# Sequence Changes in a Two-Helix Binder Interface on a C_GCAxxG_C_C Family Protein

## Target, starting design and site

The target is a C_GCAxxG_C_C family protein from Bacteroidota, possibly a single domain of a longer chain. The binder is a 93-residue minibinder.

Target sequence: MKGKTQKDFNAMSKSEQALSLFKNGYNCAQAILVAFANEAGVDAEMAFSMASGLGGGVGRTQNICGAINAGAIVLGMRLGRYQPGDNDAKNDVAYLVGQFVSECRKELGSTNCHELLKIDINNLRLKKQAADSGHLAMVCNNAVSKSAEILERFLAEKPIDD

Starting binder sequence: QRKLSIAEQLALGDKIREAIAALPPSQRDDQGEFIIESLAGHHSASLRKGLTAKEELEKFLSFLEKKLKKFPDSASLKAAIEVVQAKLKELSQ

Structure prediction before any mutation:
Amino acid sequence: MKGKTQKDFNAMSKSEQALSLFKNGYNCAQAILVAFANEAGVDAEMAFSMASGLGGGVGRTQNICGAINAGAIVLGMRLGRYQPGDNDAKNDVAYLVGQFVSECRKELGSTNCHELLKIDINNLRLKKQAADSGHLAMVCNNAVSKSAEILERFLAEKPIDD
Amino acid sequence: QRKLSIAEQLALGDKIREAIAALPPSQRDDQGEFIIESLAGHHSASLRKGLTAKEELEKFLSFLEKKLKKFPDSASLKAAIEVVQAKLKELSQ
């Protein structure tokens, strides 16, 4: 991170904030949720903890990308607080999150961790080779950055109380 | 009395990476990524416990020193310890 203060960090784009977190030991889901913690209405510790199991495409099963999954959480926390039985609100949130996931799929080519990486991250030899070649960083930095960009746009288009 | 900010935690992580990258190839080991991941997790736990910046870094320093006892030849751990010690000295000024 080039900034030395919290003010400098906060002035970075959301994409830059998320990428800095990802490069500094946060998993891809944590990187998104911590970068957007204020928007989600949670503190950074809660964001870290909530997203802790979502890396590696949920618990390293390489299903949905952690960055995309965390983005869905942020949208739900920001825009999806509705009373039980409010089917219109329920449907609106599902539609919005579905649109977010679809935008991520279009931009990245897939929302699935294994499809993006094309290697089994539970095979430690293959994971190390992909890390050493820069392949993991190339794929996952892009997923984090693009998911943050798309998420920020979705939040700007659907504010609830700013 | 103040807490360590996330920006300070990320800057500390960057300094640790720089110090490890500056090591001669003959001294490289596999501890660097573990150290960086541990710092992120420790920061989250320290916030949960309400630790001051000084308390947080003192506890992280202790954690690194324990790890160094188990891996006494780790240049990465030694480098990280020096960076954390420097930050602690800075906080005392």

Structures and binding outcomes alike are computational estimates derived from predicted interfaces; none has been measured.

The site lies in the N-terminal part of the target, where helical residues such as Q6, F9, L21, N24, E45 and F48 surround a loop containing G25 and Y26. In the starting model, the binder covers it with two helices. On the first, I6 lies on the target's F9, L10 reaches M1, F9, L21 and N24, Q9 hydrogen-bonds to Y26, and D14 bonds to N24 and to the backbone of M1. The backbones of I6 and A7 also bond to the target's Q6. On the second, I36 meets N24, A40 sits against G25 and Y26, S44 touches F48, and R48 forms a salt bridge with E45. Each variant below is compared with the best design so far.

## Changes to the binder

### I6D, R17K and I36D

The variant combining I6D, R17K and I36D strongly underperforms the starting design in silico, so none of its changes is kept. I6 originally lies against the target's F9 and I36 against N24, while R17 bonds to the backbone of K23. The model finds no reliable placement for the variant, so its new contacts cannot be read. A plausible reason is that two acidic side chains replace nonpolar ones at the interface, though the three changes are not separated.

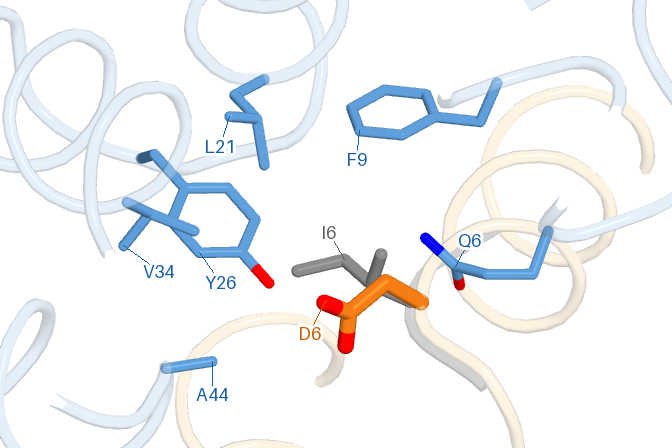
Close-up of I6D laid onto the earlier design's pose, with the old side chain gray, the new one orange, and the target's Q6, F9, L21, Y26, V34 and A44 blue. Each close-up shows one of several predicted models, with close polar atoms joined by dashes; only those that persist from model to model count as bonds in the text.

### A40L

A40L is computed to be highly unfavorable, and A40 stays. This alanine on the second helix rests against the target's G25 and Y26. With leucine, the predicted complex loses its dependable arrangement. Since leucine is also nonpolar, the likelier problem is its size: the space beside G25 and Y26 may be too tight.

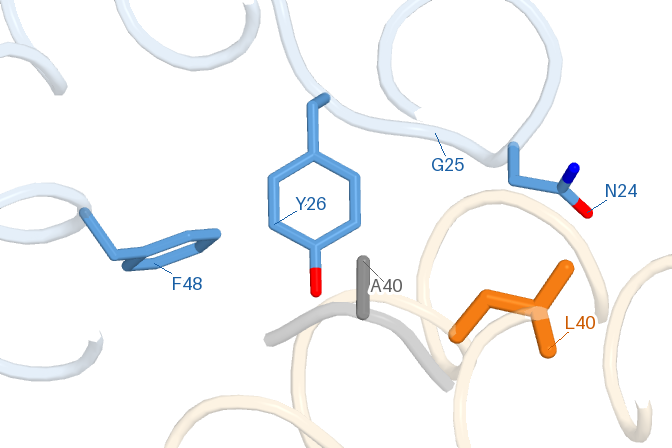
Close-up of A40L laid onto the earlier design's pose, with the target's N24, G25, Y26 and F48.

### A7V, R17K and A40G

Together, A7V, R17K and A40G leave the prediction essentially unchanged, and the starting design is retained. V7 still covers the target's T5, Q6 and F9 and adds K4, but its backbone bond to Q6 disappears. K17 keeps the bond to the backbone of K23, as expected of another positively charged side chain. G40 makes only slight contact with Y26 and F48. Elsewhere, the binder's E18 gains a salt bridge with K2, while S5 and I6 lose their contacts with Q6 and F9. These gains and losses may offset one another.

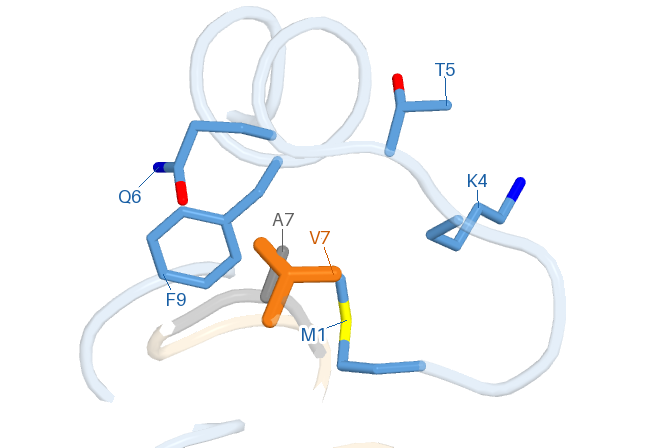
Close-up of A7V, with the target's M1, K4, T5, Q6 and F9.

### L10I, E37A and L47R

The L10I, E37A and L47R variant performs about as well in silico as the best design so far, and is not carried forward. I10 keeps contact with the target's F9, L21 and N24, exchanging M1 for S20. Residue 37 grazes G25 both before and after. R47 gains a salt bridge with E45, a natural pairing of opposite charges, yet no net benefit is predicted. Isoleucine probably preserves most of leucine's nonpolar role.

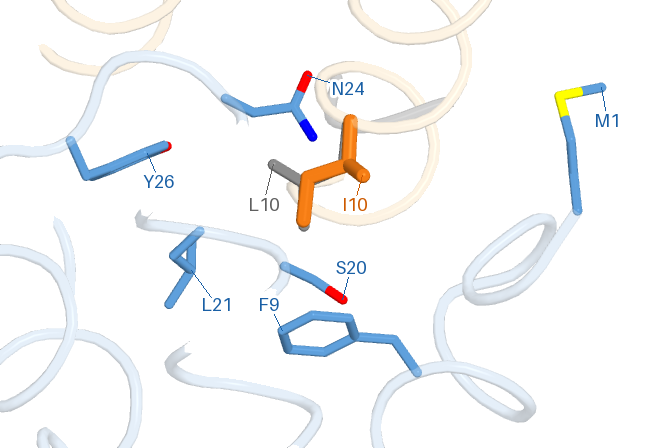
Close-up of L10I, with the target's M1, F9, S20, L21, N24 and Y26.

### S5A

S5A underperforms in silico, so S5 remains. This loop residue precedes the first helix and rests on the target's Q6. Alanine leaves only a trace of that contact, and neighboring I6 also loses its packing against F9. Removing the small polar hydroxyl may weaken the fit near polar Q6.

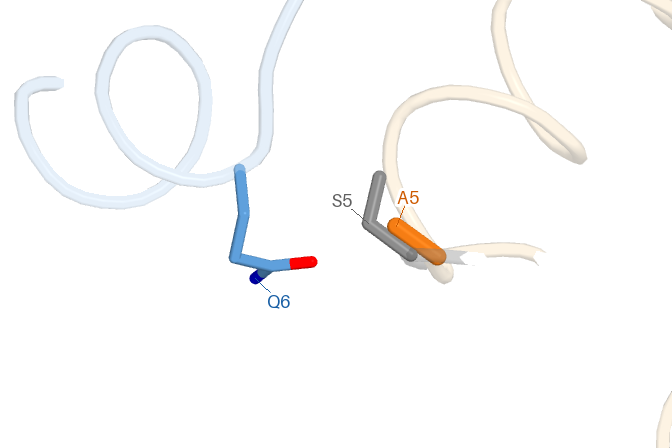
Close-up of S5A, with the target's Q6.

### S44M

S44M greatly outperforms the starting design in silico and becomes the best design so far. On the second helix, S44 touches only the target's F48. M44 keeps that contact and extends to Y26, A44 and E45. The binder's R48 loses its hydrogen bond to S49, a cost evidently outweighed in the prediction. The longer, nonpolar side chain probably suits this largely nonpolar surface better than a short hydroxyl.

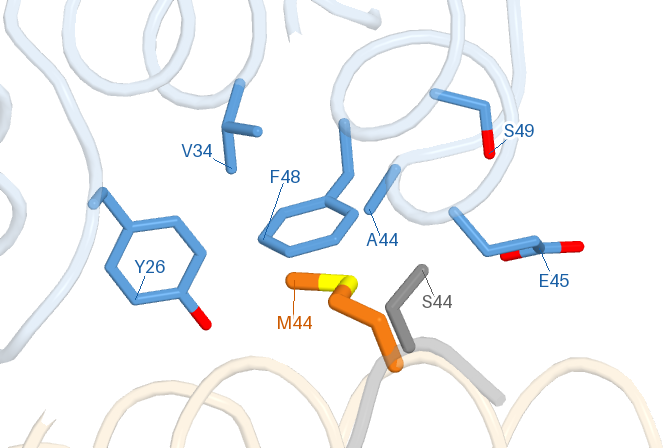
Close-up of S44M, with the target's Y26, V34, A44, E45, F48 and S49.

### I6N, D14E and A40Y

Built on the M44 design, the variant with I6N, D14E and A40Y is computed to be far less favorable, and the M44 design stands. Beforehand, I6 packs against the target's F9, D14 bonds to N24 and the backbone of M1, and A40 sits beside G25 and Y26. No trustworthy pose emerges afterward. Polar N6 and bulky Y40 could each disturb the fit, but the shared result cannot assign blame.

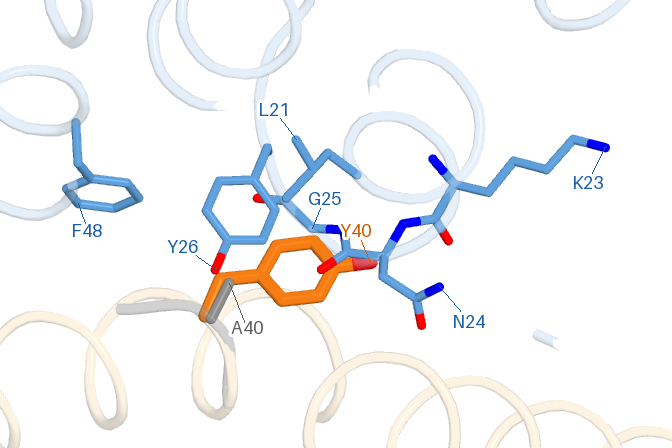
Close-up of A40Y laid onto the earlier design's pose, with the target's L21, K23, N24, G25, Y26 and F48.

### M44T

M44T severely underperforms in silico, and M44 is kept. Threonine still touches the target's E45 and F48 but no longer reaches Y26 or A44. The shorter, more polar side chain likely gives up much of the nonpolar coverage that methionine provides.

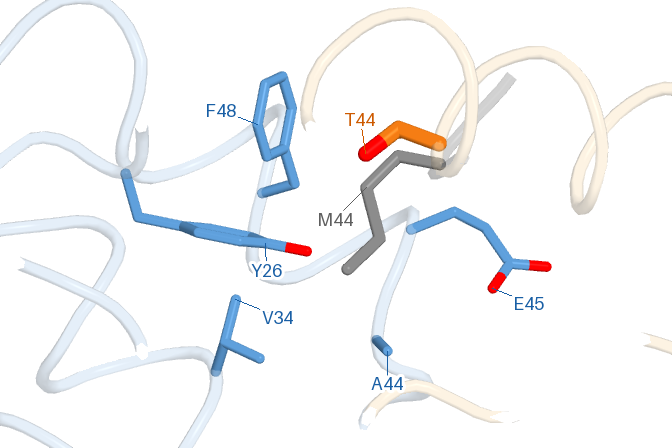
Close-up of M44T, with the target's Y26, V34, A44, E45 and F48.

### L10V

L10V is computed to be neutral, leaving L10 in place. In the M44 design, L10 packs against the target's M1, F9, S20, L21 and N24; V10 retains only F9. The binder's D14 also loses its bond to the backbone of M1. A smaller nonpolar side chain seems sufficient here, although the contacts do not explain why so much loss costs so little.

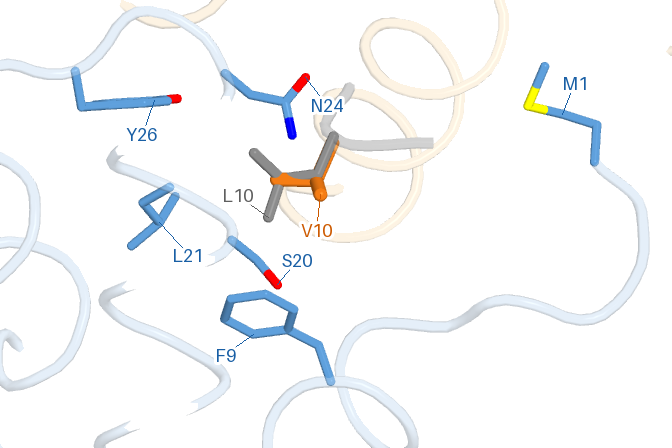
Close-up of L10V, with the target's M1, F9, S20, L21, N24 and Y26.

### Q9D

Q9D matches the best design so far in silico, and Q9 is retained. Q9 both packs against and hydrogen-bonds to the target's Y26, whereas the shorter, negatively charged D9 scarcely reaches it. The unchanged outcome suggests that this polar contact contributes little to the predicted affinity.

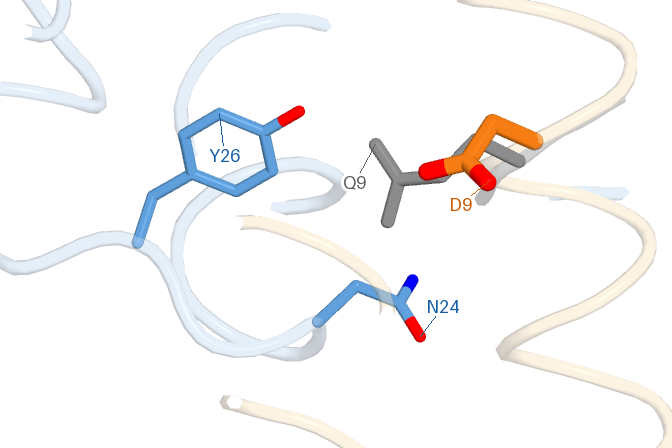
Close-up of Q9D, with the target's N24 and Y26.

### G13Y

G13Y falls far below the best design so far in silico, so G13 remains. The glycine lies near the target's N24 with little contact. Y13 packs firmly there, but the binder's I6 loses its backbone bond to Q6, D14 its bond to the backbone of M1, and I36 its packing on N24. The large ring probably forces neighboring parts of the interface to shift, making the added contact a poor trade.

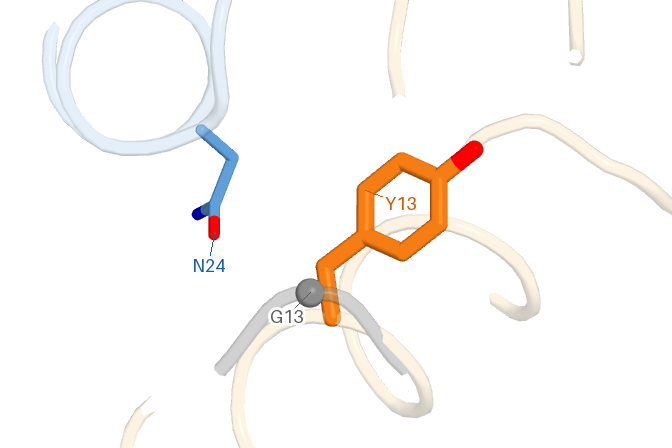
Close-up of G13Y, with the target's N24.

### M44A

M44A is computed to be strongly unfavorable, and the methionine stays. A44 still touches the target's F48 but loses Y26, A44 and E45. Because alanine is nonpolar too, the result suggests that position 44 needs reach as well as a nonpolar character.

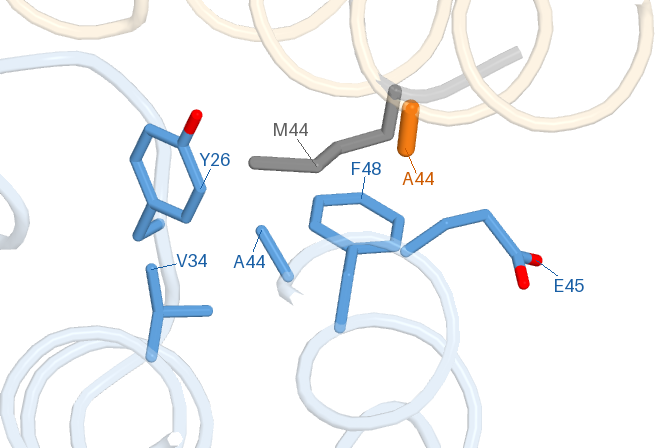
Close-up of M44A, with the target's Y26, V34, A44, E45 and F48.

### S5G, A7Q and R48H

The combined S5G, A7Q and R48H variant underperforms by a wide margin in silico, and all three original residues are kept. G5 loses S5's contact with the target's Q6, and H48 loses R48's contact with E45. Q7 turns from T5 and Q6 to F9 and no longer makes its backbone bond to Q6. I6 gains L21 but loses its own backbone bond to Q6, and D14 releases M1. Lost polar contacts may contribute, but no single change can be held responsible.

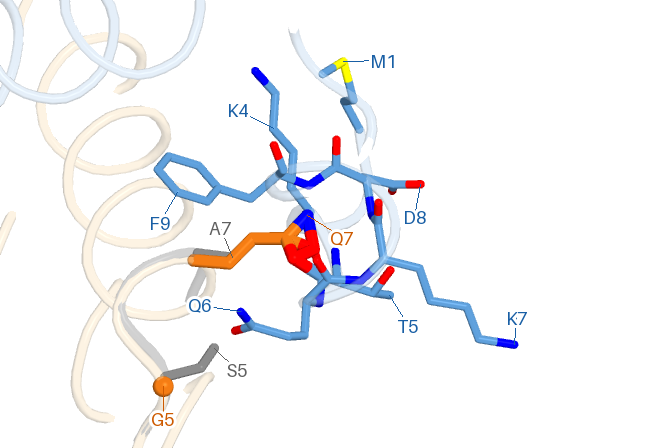
Close-up of A7Q and S5G, with the target's M1, K4, T5, Q6, K7, D8 and F9.

### S5K, I6W and H43N

With S5K, I6W and H43N together, the variant is computed to be far worse than the best design so far, and none is adopted. K5 still rests on the target's Q6, and residue 43 still only brushes Y26. W6 keeps its backbone bond to Q6 and its contact with F9, while adding L21, V34 and A44. Even so, Q9 loses its packing on Y26, and D14 its bond to M1. The broader tryptophan contact does not explain the poor outcome; its bulk may strain the fit.

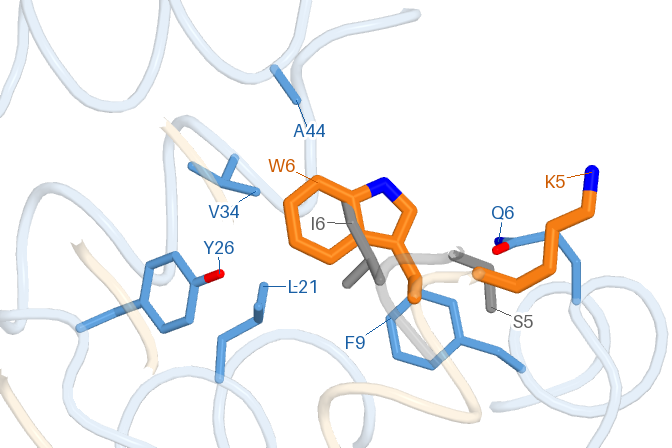
Close-up of I6W and S5K, with the target's Q6, F9, L21, Y26, V34 and A44.

### E8Y

E8Y underperforms in silico, and E8 is retained. The glutamate only skims the target's K4, while Y8 packs against M1 and the binder's D14 loses its bond to that residue's backbone. Losing a negative charge near positively charged K4 may matter more than gaining an aromatic contact.

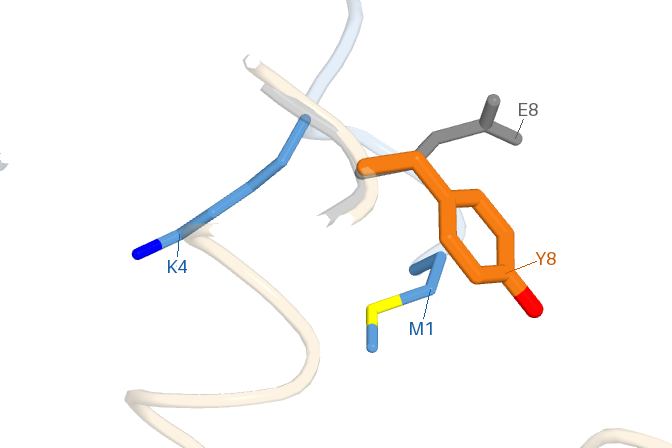
Close-up of E8Y, with the target's M1 and K4.

### D14T, A40P and M44N

The D14T, A40P and M44N variant is computed to be greatly unfavorable, leaving the best design so far unchanged. T14 loses D14's bonds to the target's N24 and M1. P40 keeps G25 and Y26 and adds F48, while N44 retains E45 and F48 but loses Y26 and A44. Q9 also stops packing against Y26. Shorter, polar N44 is a plausible contributor, as is proline's poor fit within a helix, but their effects are not separated.

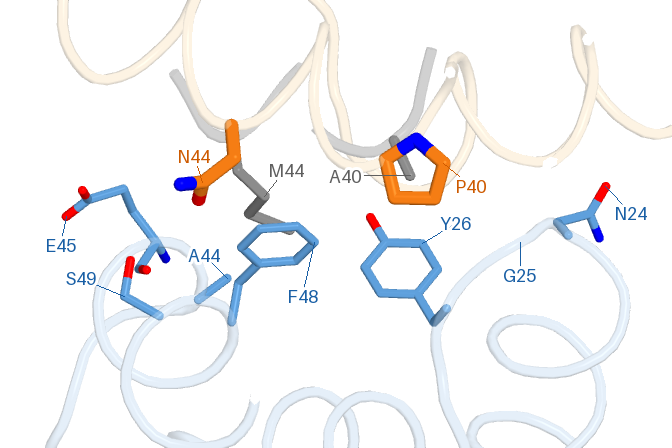
Close-up of M44N and A40P, with the target's N24, G25, Y26, A44, E45, F48 and S49.

### L10Y

L10Y is far less favorable in silico, so L10 stays. Leucine fills a region lined by the target's M1, F9, S20, L21 and N24. With tyrosine, the model offers no dependable pose to interpret. The bulky ring, with its polar hydroxyl, may not fit where smaller nonpolar side chains do.

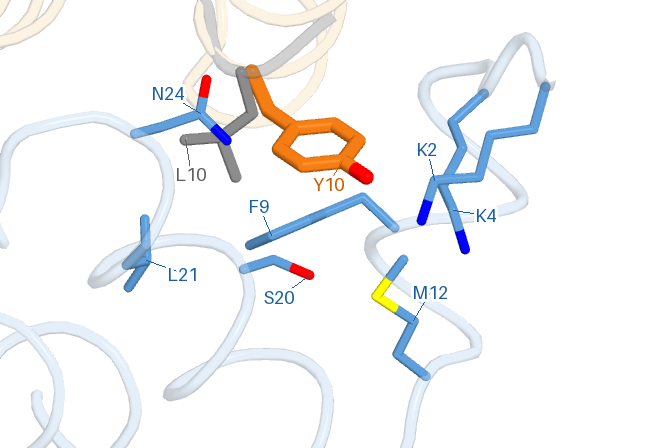
Close-up of L10Y, with the target's K2, K4, F9, M12, S20, L21 and N24.

### I6L, A7G and I36M

The variant carrying I6L, A7G and I36M outperforms the M44 design in silico, and all three changes are carried forward. L6 keeps its backbone bond to the target's Q6 and its contact with F9, and adds L21. G7 gives up side-chain packing on T5 and Q6 but keeps its backbone bond to Q6. M36 still packs on N24, while D14 loses its bond to M1. The added nonpolar contact from L6 may help, but the gain belongs to the three changes jointly.

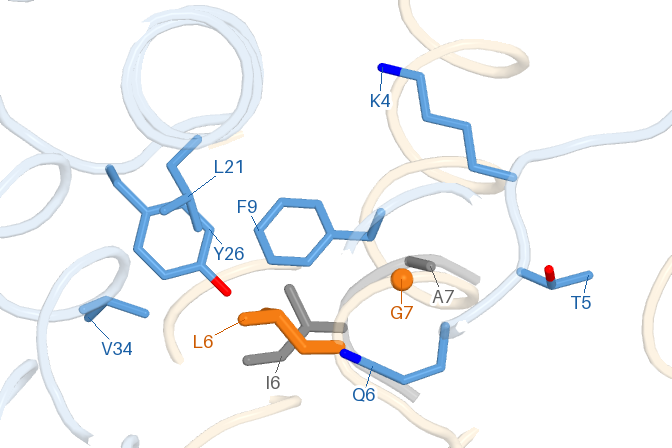
Close-up of I6L and A7G, with the target's K4, T5, Q6, F9, L21, Y26 and V34.

## The best design overall

The last variant is the best overall. It combines I6L, A7G, I36M and S44M, and is predicted to be far better than the starting design, with a confidently modeled interface.

Final binder sequence: QRKLSLGEQLALGDKIREAIAALPPSQRDDQGEFIMESLAGHHMASLRKGLTAKEELEKFLSFLEKKLKKFPDSASLKAAIEVVQAKLKELSQ

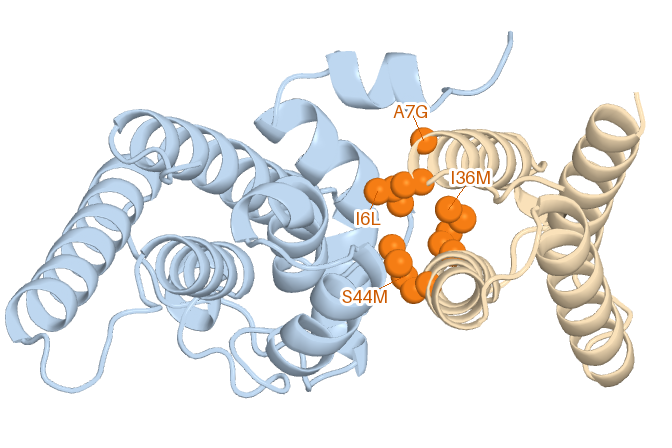
The whole final complex, with the target pale blue, the binder pale orange, and the side chains that differ from the start shown as orange spheres.

## What this target wants from a binder

The predictions most clearly favor a long, nonpolar side chain at binder position 44, facing the target's Y26, V34, A44, E45 and F48. Methionine serves well; serine, threonine and alanine are each much worse in direct comparisons. Asparagine also appears in a failed combination.

Position 10 favors a moderately sized nonpolar residue near F9, L21 and N24. Leucine and valine perform alike, isoleucine is tolerated in a combination, and tyrosine is strongly disfavored. Position 6 also appears to want a nonpolar side chain against F9, with leucine reaching L21. Aspartate, asparagine and tryptophan all occur there in failed combinations, so their individual costs remain uncertain.

Close approach matters too. Alanine suits position 40 beside G25 and Y26; leucine is clearly too costly, while glycine is tolerated in a combination. Glycine at position 13 is much preferred to tyrosine. Position 7 accepts glycine in the best design, where its backbone still meets Q6.

Among polar positions, serine at 5 is favored over alanine near Q6, and glutamate at 8 over tyrosine near K4. D14 and R48 offer suitable partners for N24 and E45, although their replacements were tested only in combinations. Q9's bond to Y26 appears dispensable, as does D14's bond to the backbone of M1, which is absent from the best design.

Overall, the predictions favor nonpolar reach at 44, compact nonpolar packing at 6 and 10, and small residues at 13 and 40. They advise against judging a change by added contact alone: tyrosine at 13 gains contact yet is predicted to weaken binding.